# A helical minibinder against S-adenosyl-L-homocysteine hydrolase

The starting design is a 93-residue minibinder set against a largely helical surface of S-adenosyl-L-homocysteine hydrolase from Sphingomonadales, possibly a single domain of the protein. All structures here are computed, and every verdict on binding is a prediction from a modeled interface, not a measurement.

Target sequence: MLSATPAAAQTEVESATQLRRLDMMLMVTSLRCRFGSDNFQAGYEAFKRRHAATLRTAAEQALADMTRRMGRKSAIHAFDRLSTGMANSYGLGHPQLGCAELKQAAEHLLTIDGRPALVAAANSLLDGGDGATLLAQR

Starting binder: NEDELFYMDYVLQYLKLRSEFLGEESEDDIDIDEIEEISEIDDEEEFLKKIRKFFRKNRDVVRRIYEEEEEEEDDGGSSFLVFVLRKILELIE

This is the structural model for those sequences.
Amino acid sequence: MLSATPAAAQTEVESATQLRRLDMMLMVTSLRCRFGSDNFQAGYEAFKRRHAATLRTAAEQALADMTRRMGRKSAIHAFDRLSTGMANSYGLGHPQLGCAELKQAAEHLLTIDGRPALVAAANSLLDGGDGATLLAQR
Amino acid sequence: NEDELFYMDYVLQYLKLRSEFLGEESEDDIDIDEIEEISEIDDEEEFLKKIRKFFRKNRDVVRRIYEEEEEEEDDGGSSFLVFVLRKILELIE
Repeated sequence: MLSATPAAAQTEVESATQLRRLDMMLMVTSLRCRFGSDNFQAGYEAFKRRHAATLRTAAEQALADMTRRMGRKSAIHAFDRLSTGMANSYGLGHPQLGCAELKQAAEHLLTIDGRPALVAAANSLLDGGDGATLLAQR
Repeated sequence: NEDELFYMDYVLQYLKLRSEFLGEESEDDIDIDEIEEISEIDDEEEFLKKIRKFFRKNRDVVRRIYEEEEEEEDDGGSSFLVFVLRKILELIE
């Protein structure tokens, strides 16, 4: 039995949220590492540039979903709070990766093509993962 | 110290993201080009000099955001951002 279900739309929003979280995590951790020996500010900026269209589309999808549920005015506020909360959750750094590993991860992300692969990389880095597949170590 | 540098850098980037998201209607006093210039500074002493001057110039905006975020902390708002904003306001006193 094949049917179109809300699950497909929810998966798209969930993927958009993970891409937003990846961006916020890299932004904050790059700031923490800026004045150390593993500064990856250039790597983060390259990541943003490389995936600019994908990240923008994901943010627009998340905002559009919120707009449908609560109206545009409330959605803008909610999306700002969501993004800020994601950034703040990394204010003390990544729970498993240090600056050297994050620098490697940012460099590898430049080689990734397409949204599904970028989402898979985000899941490896964000969901309690140590980035092992992405970093090709061990 | 490195924590203070990170707090300033964090709030600087937060202001940029906020301005980009809200567009021209909210933060007319925040100079995005200046934020980008400070963000490119590699020398720690020059960075500190420029970013302290930036926050002193924009103190009213920083304080307004701090007060808004502190109010929302009671409703489950961000405690890290409130903490960092408070530290910035103390450092530029």

The binder's first helix supplies much of the contact. Its Phe6, Tyr10 and Leu17 lie along a nonpolar strip formed by the target's Met24, Val28 and Leu31, and its Asp9 forms a salt bridge with target Arg34. From the third helix, Glu69 and Glu72 pair with target Arg81, while Phe80 in the fourth rests on target Asn88 and Gly91.

Each variant is compared with the working design, the best one so far.

## Arginine 52 to lysine

Against the starting design, the arginine 52 to lysine variant ties on predicted affinity. Neither side chain at this third-helix position keeps a steady contact with the target, and the positive charge is conserved. Arg52 stays.

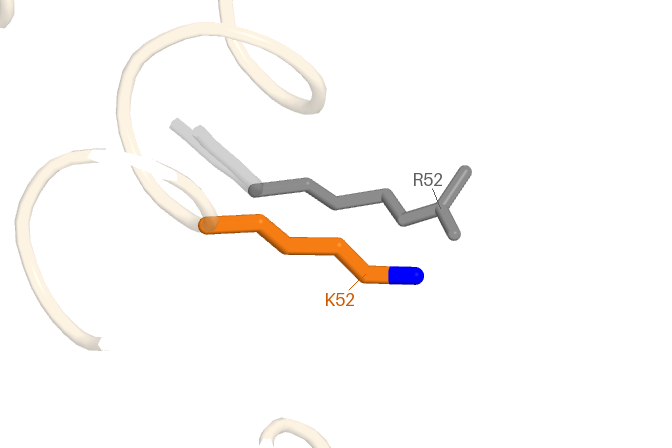
Arginine 52 to lysine, with no target residue near enough to draw; in the close-ups, old side chains are gray, new ones orange and target residues blue. Each close-up shows one of several predicted models, with close polar atoms joined by dashes; the text goes by what most predictions agree on, which may be fewer bonds.

## Glutamate 72 to isoleucine

With glutamate 72 changed to isoleucine, predicted binding persists essentially unchanged. The isoleucine gives up the salt bridge with target Arg81 but still packs against that residue, so the charge pair seems dispensable. The mutation is not adopted.

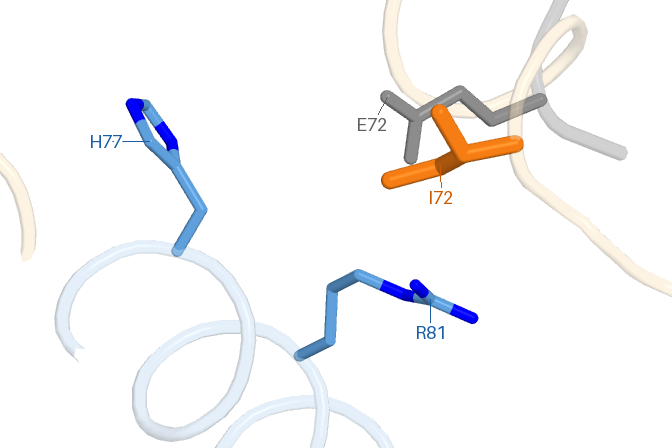
Glutamate 72 to isoleucine, beside target His77 and Arg81.

## Glutamate 72 to glutamine

Taken on its own, glutamate 72 to glutamine appears neutral in the model. The amide packs on target Arg81 and replaces the salt bridge with a hydrogen bond. Charged, polar and nonpolar side chains thus serve about equally here, and Glu72 remains.

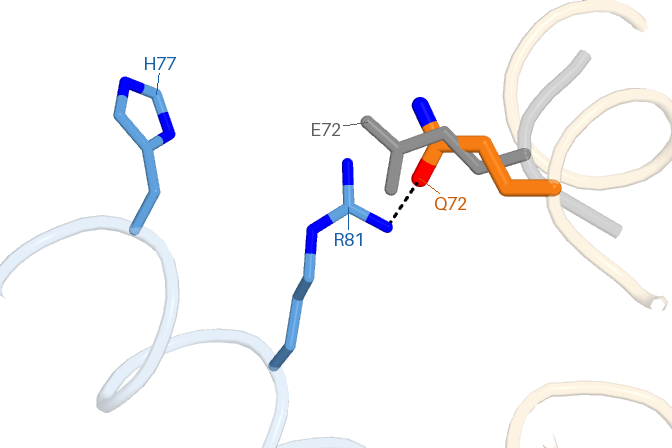
Glutamate 72 to glutamine, with target His77 and Arg81.

## Aspartate 9 to isoleucine

The modeled complex suggests that aspartate 9 to isoleucine loosens binding. The aspartate packs on target Leu31 and Arg34 and pairs with the arginine's charge. The variant cannot be placed reliably on the target, so its contacts cannot tell us whether the lost charge or the added branched bulk is responsible. Asp9 is kept.

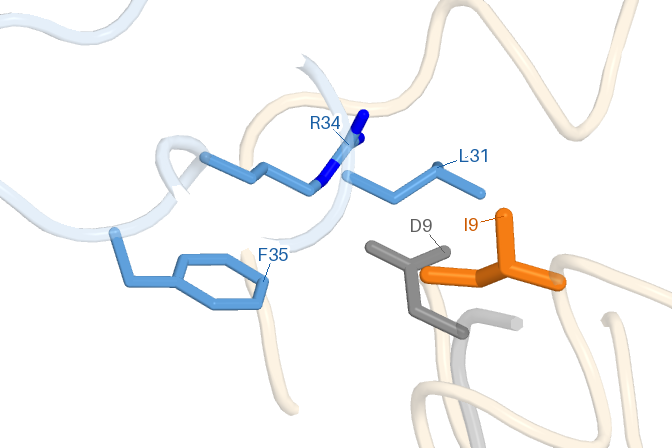
Aspartate 9 to isoleucine, near target Leu31, Arg34 and Phe35.

## Tyrosine 14 to methionine

With tyrosine 14 to methionine, the predicted association improves. The tyrosine, in the first helix, only grazes target Thr84, whereas methionine packs on both Thr84 and Ala87. A flexible chain probably fits these small residues better than a rigid ring does. Although binder Asp9 stops packing on target Arg34, this variant becomes the working design.

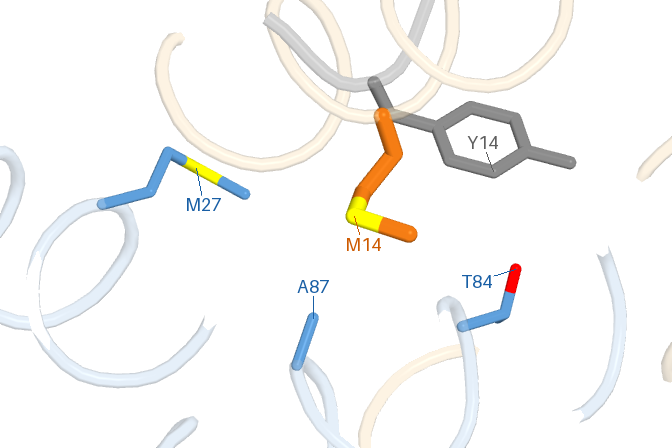
Tyrosine 14 to methionine, among target Met27, Thr84 and Ala87.

## Phenylalanine 6 to methionine, leucine 17 to tyrosine, phenylalanine 21 to tyrosine and glutamate 69 to leucine

Against the working design, the variant combining these four mutations loses on predicted affinity. Met6 only brushes the target's Val28, Leu31 and Gly91, where phenylalanine packed. Tyr17 keeps target Met24 and adds hydrogen bonds to Asp23 and Tyr44. Tyr21 leaves the target's Leu63, Ile76 and Phe79 for Arg56 and Ala59, and Leu69 settles on target His77.

Binder Arg18 gains a salt bridge with target Asp80, but Tyr10 loses its hydrogen bond to target Asn88 and Met14 leaves target Thr84. The binder seems to have shifted, and no single mutation can be blamed. None is kept.

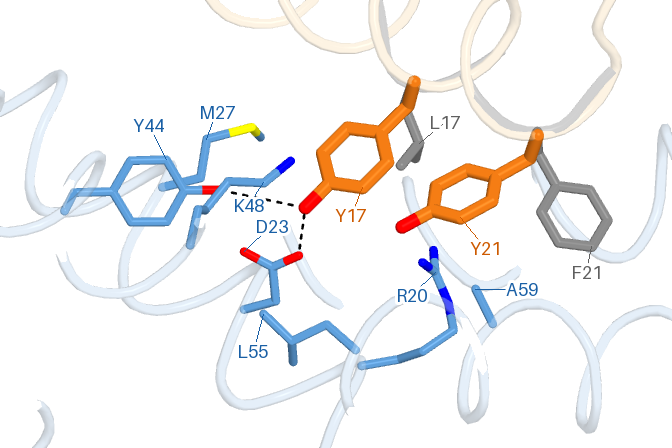
Phenylalanine 21 to tyrosine and leucine 17 to tyrosine, with the old binder laid onto the new pose, near target Arg20, Asp23, Tyr44 and Ala59.

## Glutamate 68 to arginine

For glutamate 68 to arginine, predicted binding improves greatly. Neither residue touches the target steadily from this third-helix site, so direct contact does not explain the gain. Elsewhere, binder Tyr10 gains a hydrogen bond to the backbone of target Ala87, and binder Arg18 pairs with target Asp80 while nearing the like-charged Arg81. Reversing a charge in a very acidic stretch may help the binder settle. Arg68 joins the working design.

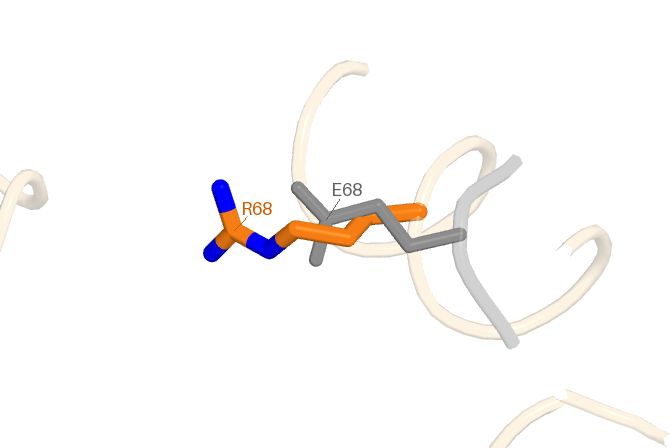
Glutamate 68 to arginine, with no target residue close enough to show.

## Serine 78 to lysine

By itself, serine 78 to lysine is predicted to be about neutral. This binder loop position has no lasting target contact before or after, and the added charge finds no partner there. Ser78 is retained.

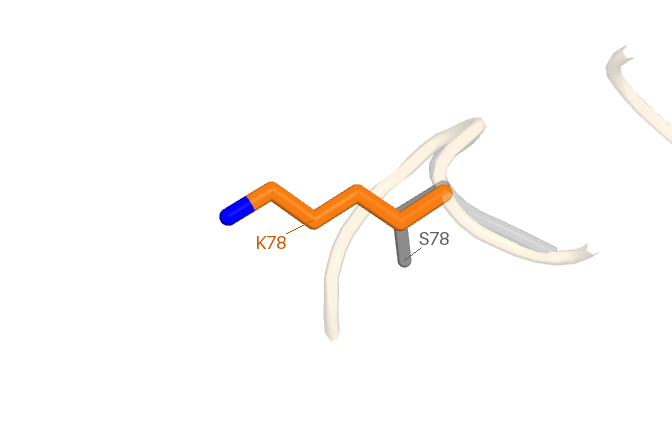
Serine 78 to lysine, with no target residue within drawing range.

## Phenylalanine 6 to leucine

The modeled complex suggests that phenylalanine 6 to leucine loosens binding sharply. The ring spans the target's Val28, Leu31, Arg32 and Gly91, but leucine reaches only Leu31 and Arg32. Binder Tyr10 also loses its hydrogen bonds to the target backbone, and a new salt bridge from binder Glu25 to target Arg72 does not compensate. Nonpolar character seems insufficient without the ring's breadth, so Phe6 stays.

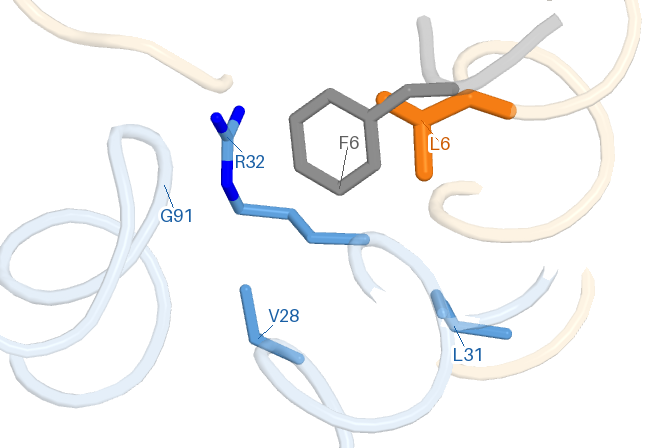
Phenylalanine 6 to leucine, against target Val28, Leu31, Arg32 and Gly91.

## Phenylalanine 80 to tyrosine

With phenylalanine 80 to tyrosine, the predicted association deteriorates markedly. The ring still packs on target Asn88 and Gly91 and even adds a hydrogen bond to the Gly91 backbone. Binder Glu25 reaches target Arg72, but Tyr10 loses its bond to the backbone of target Ala87. Accommodating the hydroxyl may displace the binder, though the local contacts do not account for so large a loss. Phe80 is kept.

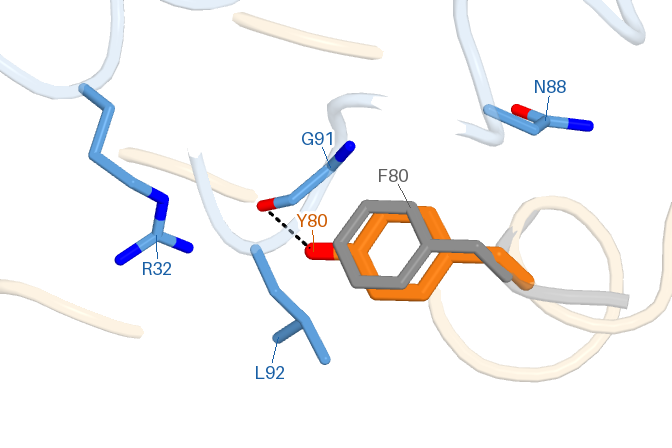
Phenylalanine 80 to tyrosine, beside target Arg32, Asn88, Gly91 and Leu92.

## Phenylalanine 6 to glutamine

Against the working design, the phenylalanine 6 to glutamine variant loses heavily on predicted affinity. The polar side chain abandons the ring's packing and merely skims target Arg32, and binder Tyr10 again loses its bond to target Ala87. Like leucine and methionine, glutamine appears unable to fill this site. Phe6 remains.

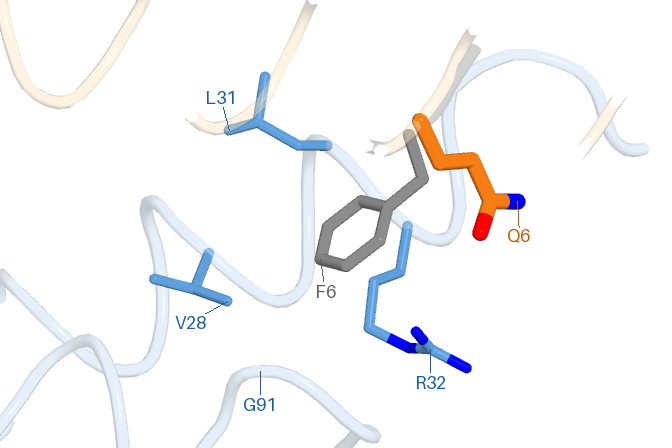
Phenylalanine 6 to glutamine, facing target Val28, Leu31, Arg32 and Gly91.

## Tyrosine 10 to isoleucine

When tyrosine 10 becomes isoleucine, predicted binding deteriorates severely. Tyrosine packs on target Val28 and Ala87 and hydrogen-bonds to Asn88 and to the backbone of Ala87 and Asn88. Isoleucine, shorter and without a hydroxyl, packs only on target Leu31. Binder Met14 moves from target Ala87 toward Met24, Met27 and Ser83, and Leu17 loses target Met24. Tyr10 probably holds the first helix in register, and it stays.

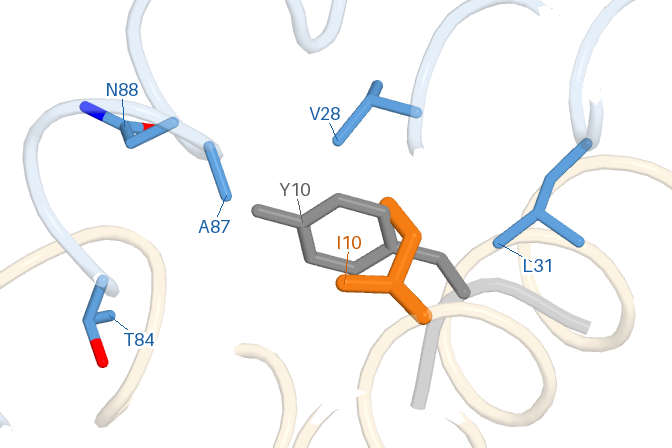
Tyrosine 10 to isoleucine, among target Val28, Leu31, Thr84, Ala87 and Asn88.

## Aspartate 3 to glutamate, glutamine 13 to alanine, arginine 18 to lysine and phenylalanine 21 to glutamate

Taken together, these four first-helix mutations appear to favor binding in the model. Position 3 stays clear of the target, and Ala13 trades packing on target Leu31 for light contact with Met27 and Leu31. Lys18 stops packing on target Asp80 but keeps the salt bridge to it and the hydrogen bond to Thr84.

Glu21 retains contact with target Phe79 and adds packing on Asp80, a salt bridge with Arg20 and a hydrogen bond to Ser83. These polar partners may outweigh the like charge of target Asp80, but the gain belongs to the set as a whole. Binder Asp9 also packs on target Arg34 again. All four mutations enter the working design.

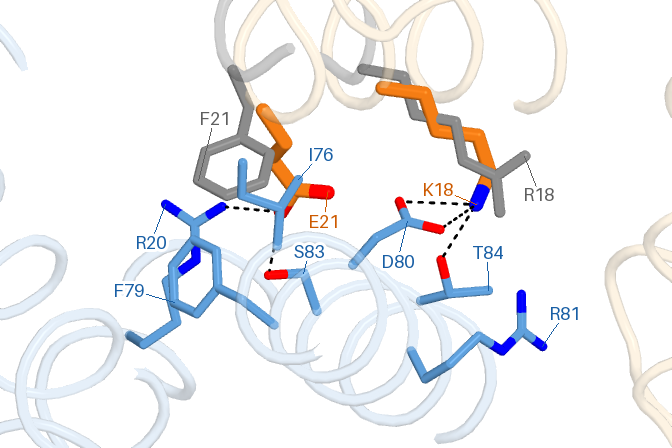
Phenylalanine 21 to glutamate and arginine 18 to lysine, with target Arg20, Phe79, Asp80, Arg81, Ser83 and Thr84.

## Leucine 17 to glutamine

The modeled complex suggests that leucine 17 to glutamine weakens binding. Both residues pack on target Met24, but an amide is probably a poorer partner for that nonpolar side chain. Binder Phe6 loses target Gly91 and Lys18 loses its hydrogen bond to target Thr84, and new contacts with the target's Arg72, Ile76 and Asp80 do not offset the change. Leu17 is retained.

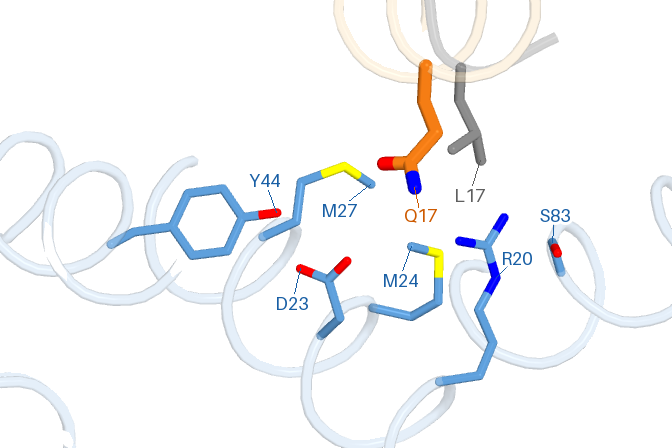
Leucine 17 to glutamine, near target Arg20, Asp23, Met24 and Met27.

## Aspartate 9 to alanine

With aspartate 9 to alanine, the predicted association holds. Alanine gives up target Arg34 and is only just in reach of Leu31, while binder Glu21 stops packing on target Asp80. The salt bridge therefore seems dispensable. Isoleucine's earlier loss may instead reflect its branched bulk, though it was tried in a different background. Asp9 stays.

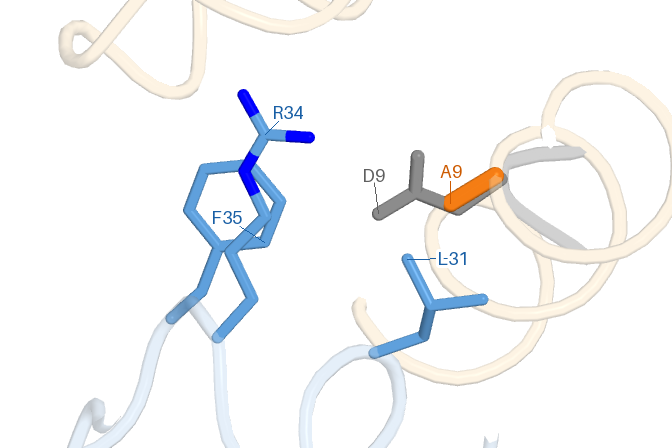
Aspartate 9 to alanine, beside target Leu31, Arg34 and Phe35.

## Aspartate 42 to glutamate

Against the working design, the aspartate 42 to glutamate variant ties on predicted affinity. From this binder loop, either acid makes only glancing contact with target Phe35, so the extra length seems to add little. Asp42 is kept.

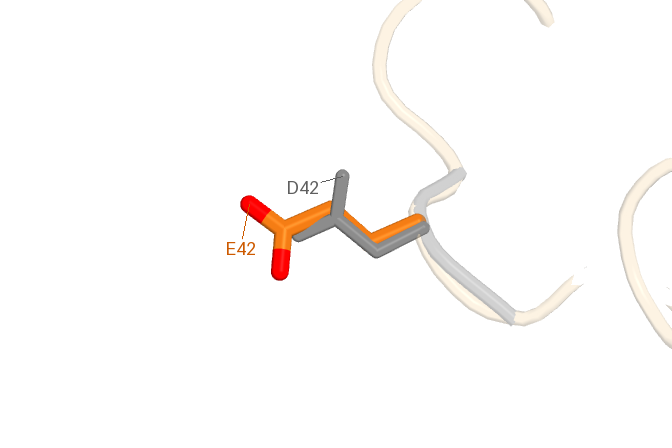
Aspartate 42 to glutamate, with no target residue near enough to appear.

## What the target asks of a binder

The best design carries Glu3, Ala13, Met14, Lys18, Glu21 and Arg68. Its modeled interface is confident, and it is predicted to bind far better than the starting design.

Final binder: NEEELFYMDYVLAMLKLKSEELGEESEDDIDIDEIEEISEIDDEEEFLKKIRKFFRKNRDVVRRIYEREEEEEDDGGSSFLVFVLRKILELIE

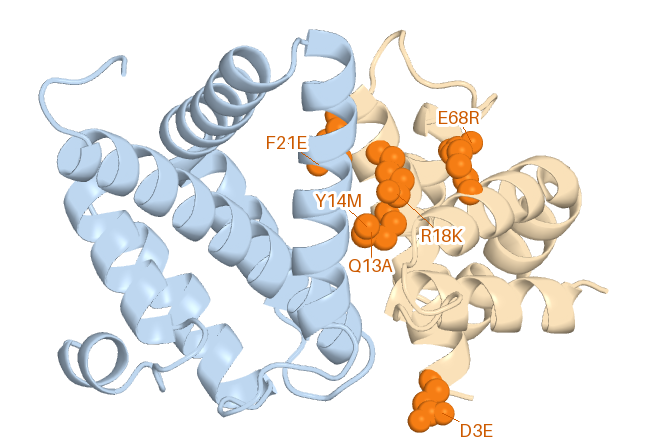
The final complex, with the target in pale blue, the binder in pale orange and side chains that differ from the start as orange spheres.

The predictions favor a first helix anchored by phenylalanine at position 6, spanning target Val28 to Gly91, and tyrosine at 10, hydrogen-bonded to target Ala87 and Asn88. They also favor methionine at 14 over target Thr84 and Ala87, leucine at 17 against target Met24, and phenylalanine at 80 beside target Gly91. Lysine at 18 and glutamate at 21 complement the target's Asp80 and Arg20, though they are supported only as part of a group. Arginine at 68 is strongly favored despite having no steady contact.

The binder's charge pairs at positions 9 and 72 appear optional, and the changes tried at 42, 52 and 78 matter little. The predictions argue against giving up the ring at 6 or 10, adding a hydroxyl at 80, and placing glutamine at 17 or isoleucine at 9. On this surface, a new hydrogen bond or salt bridge seems worth little if it comes with a disturbed aromatic anchor.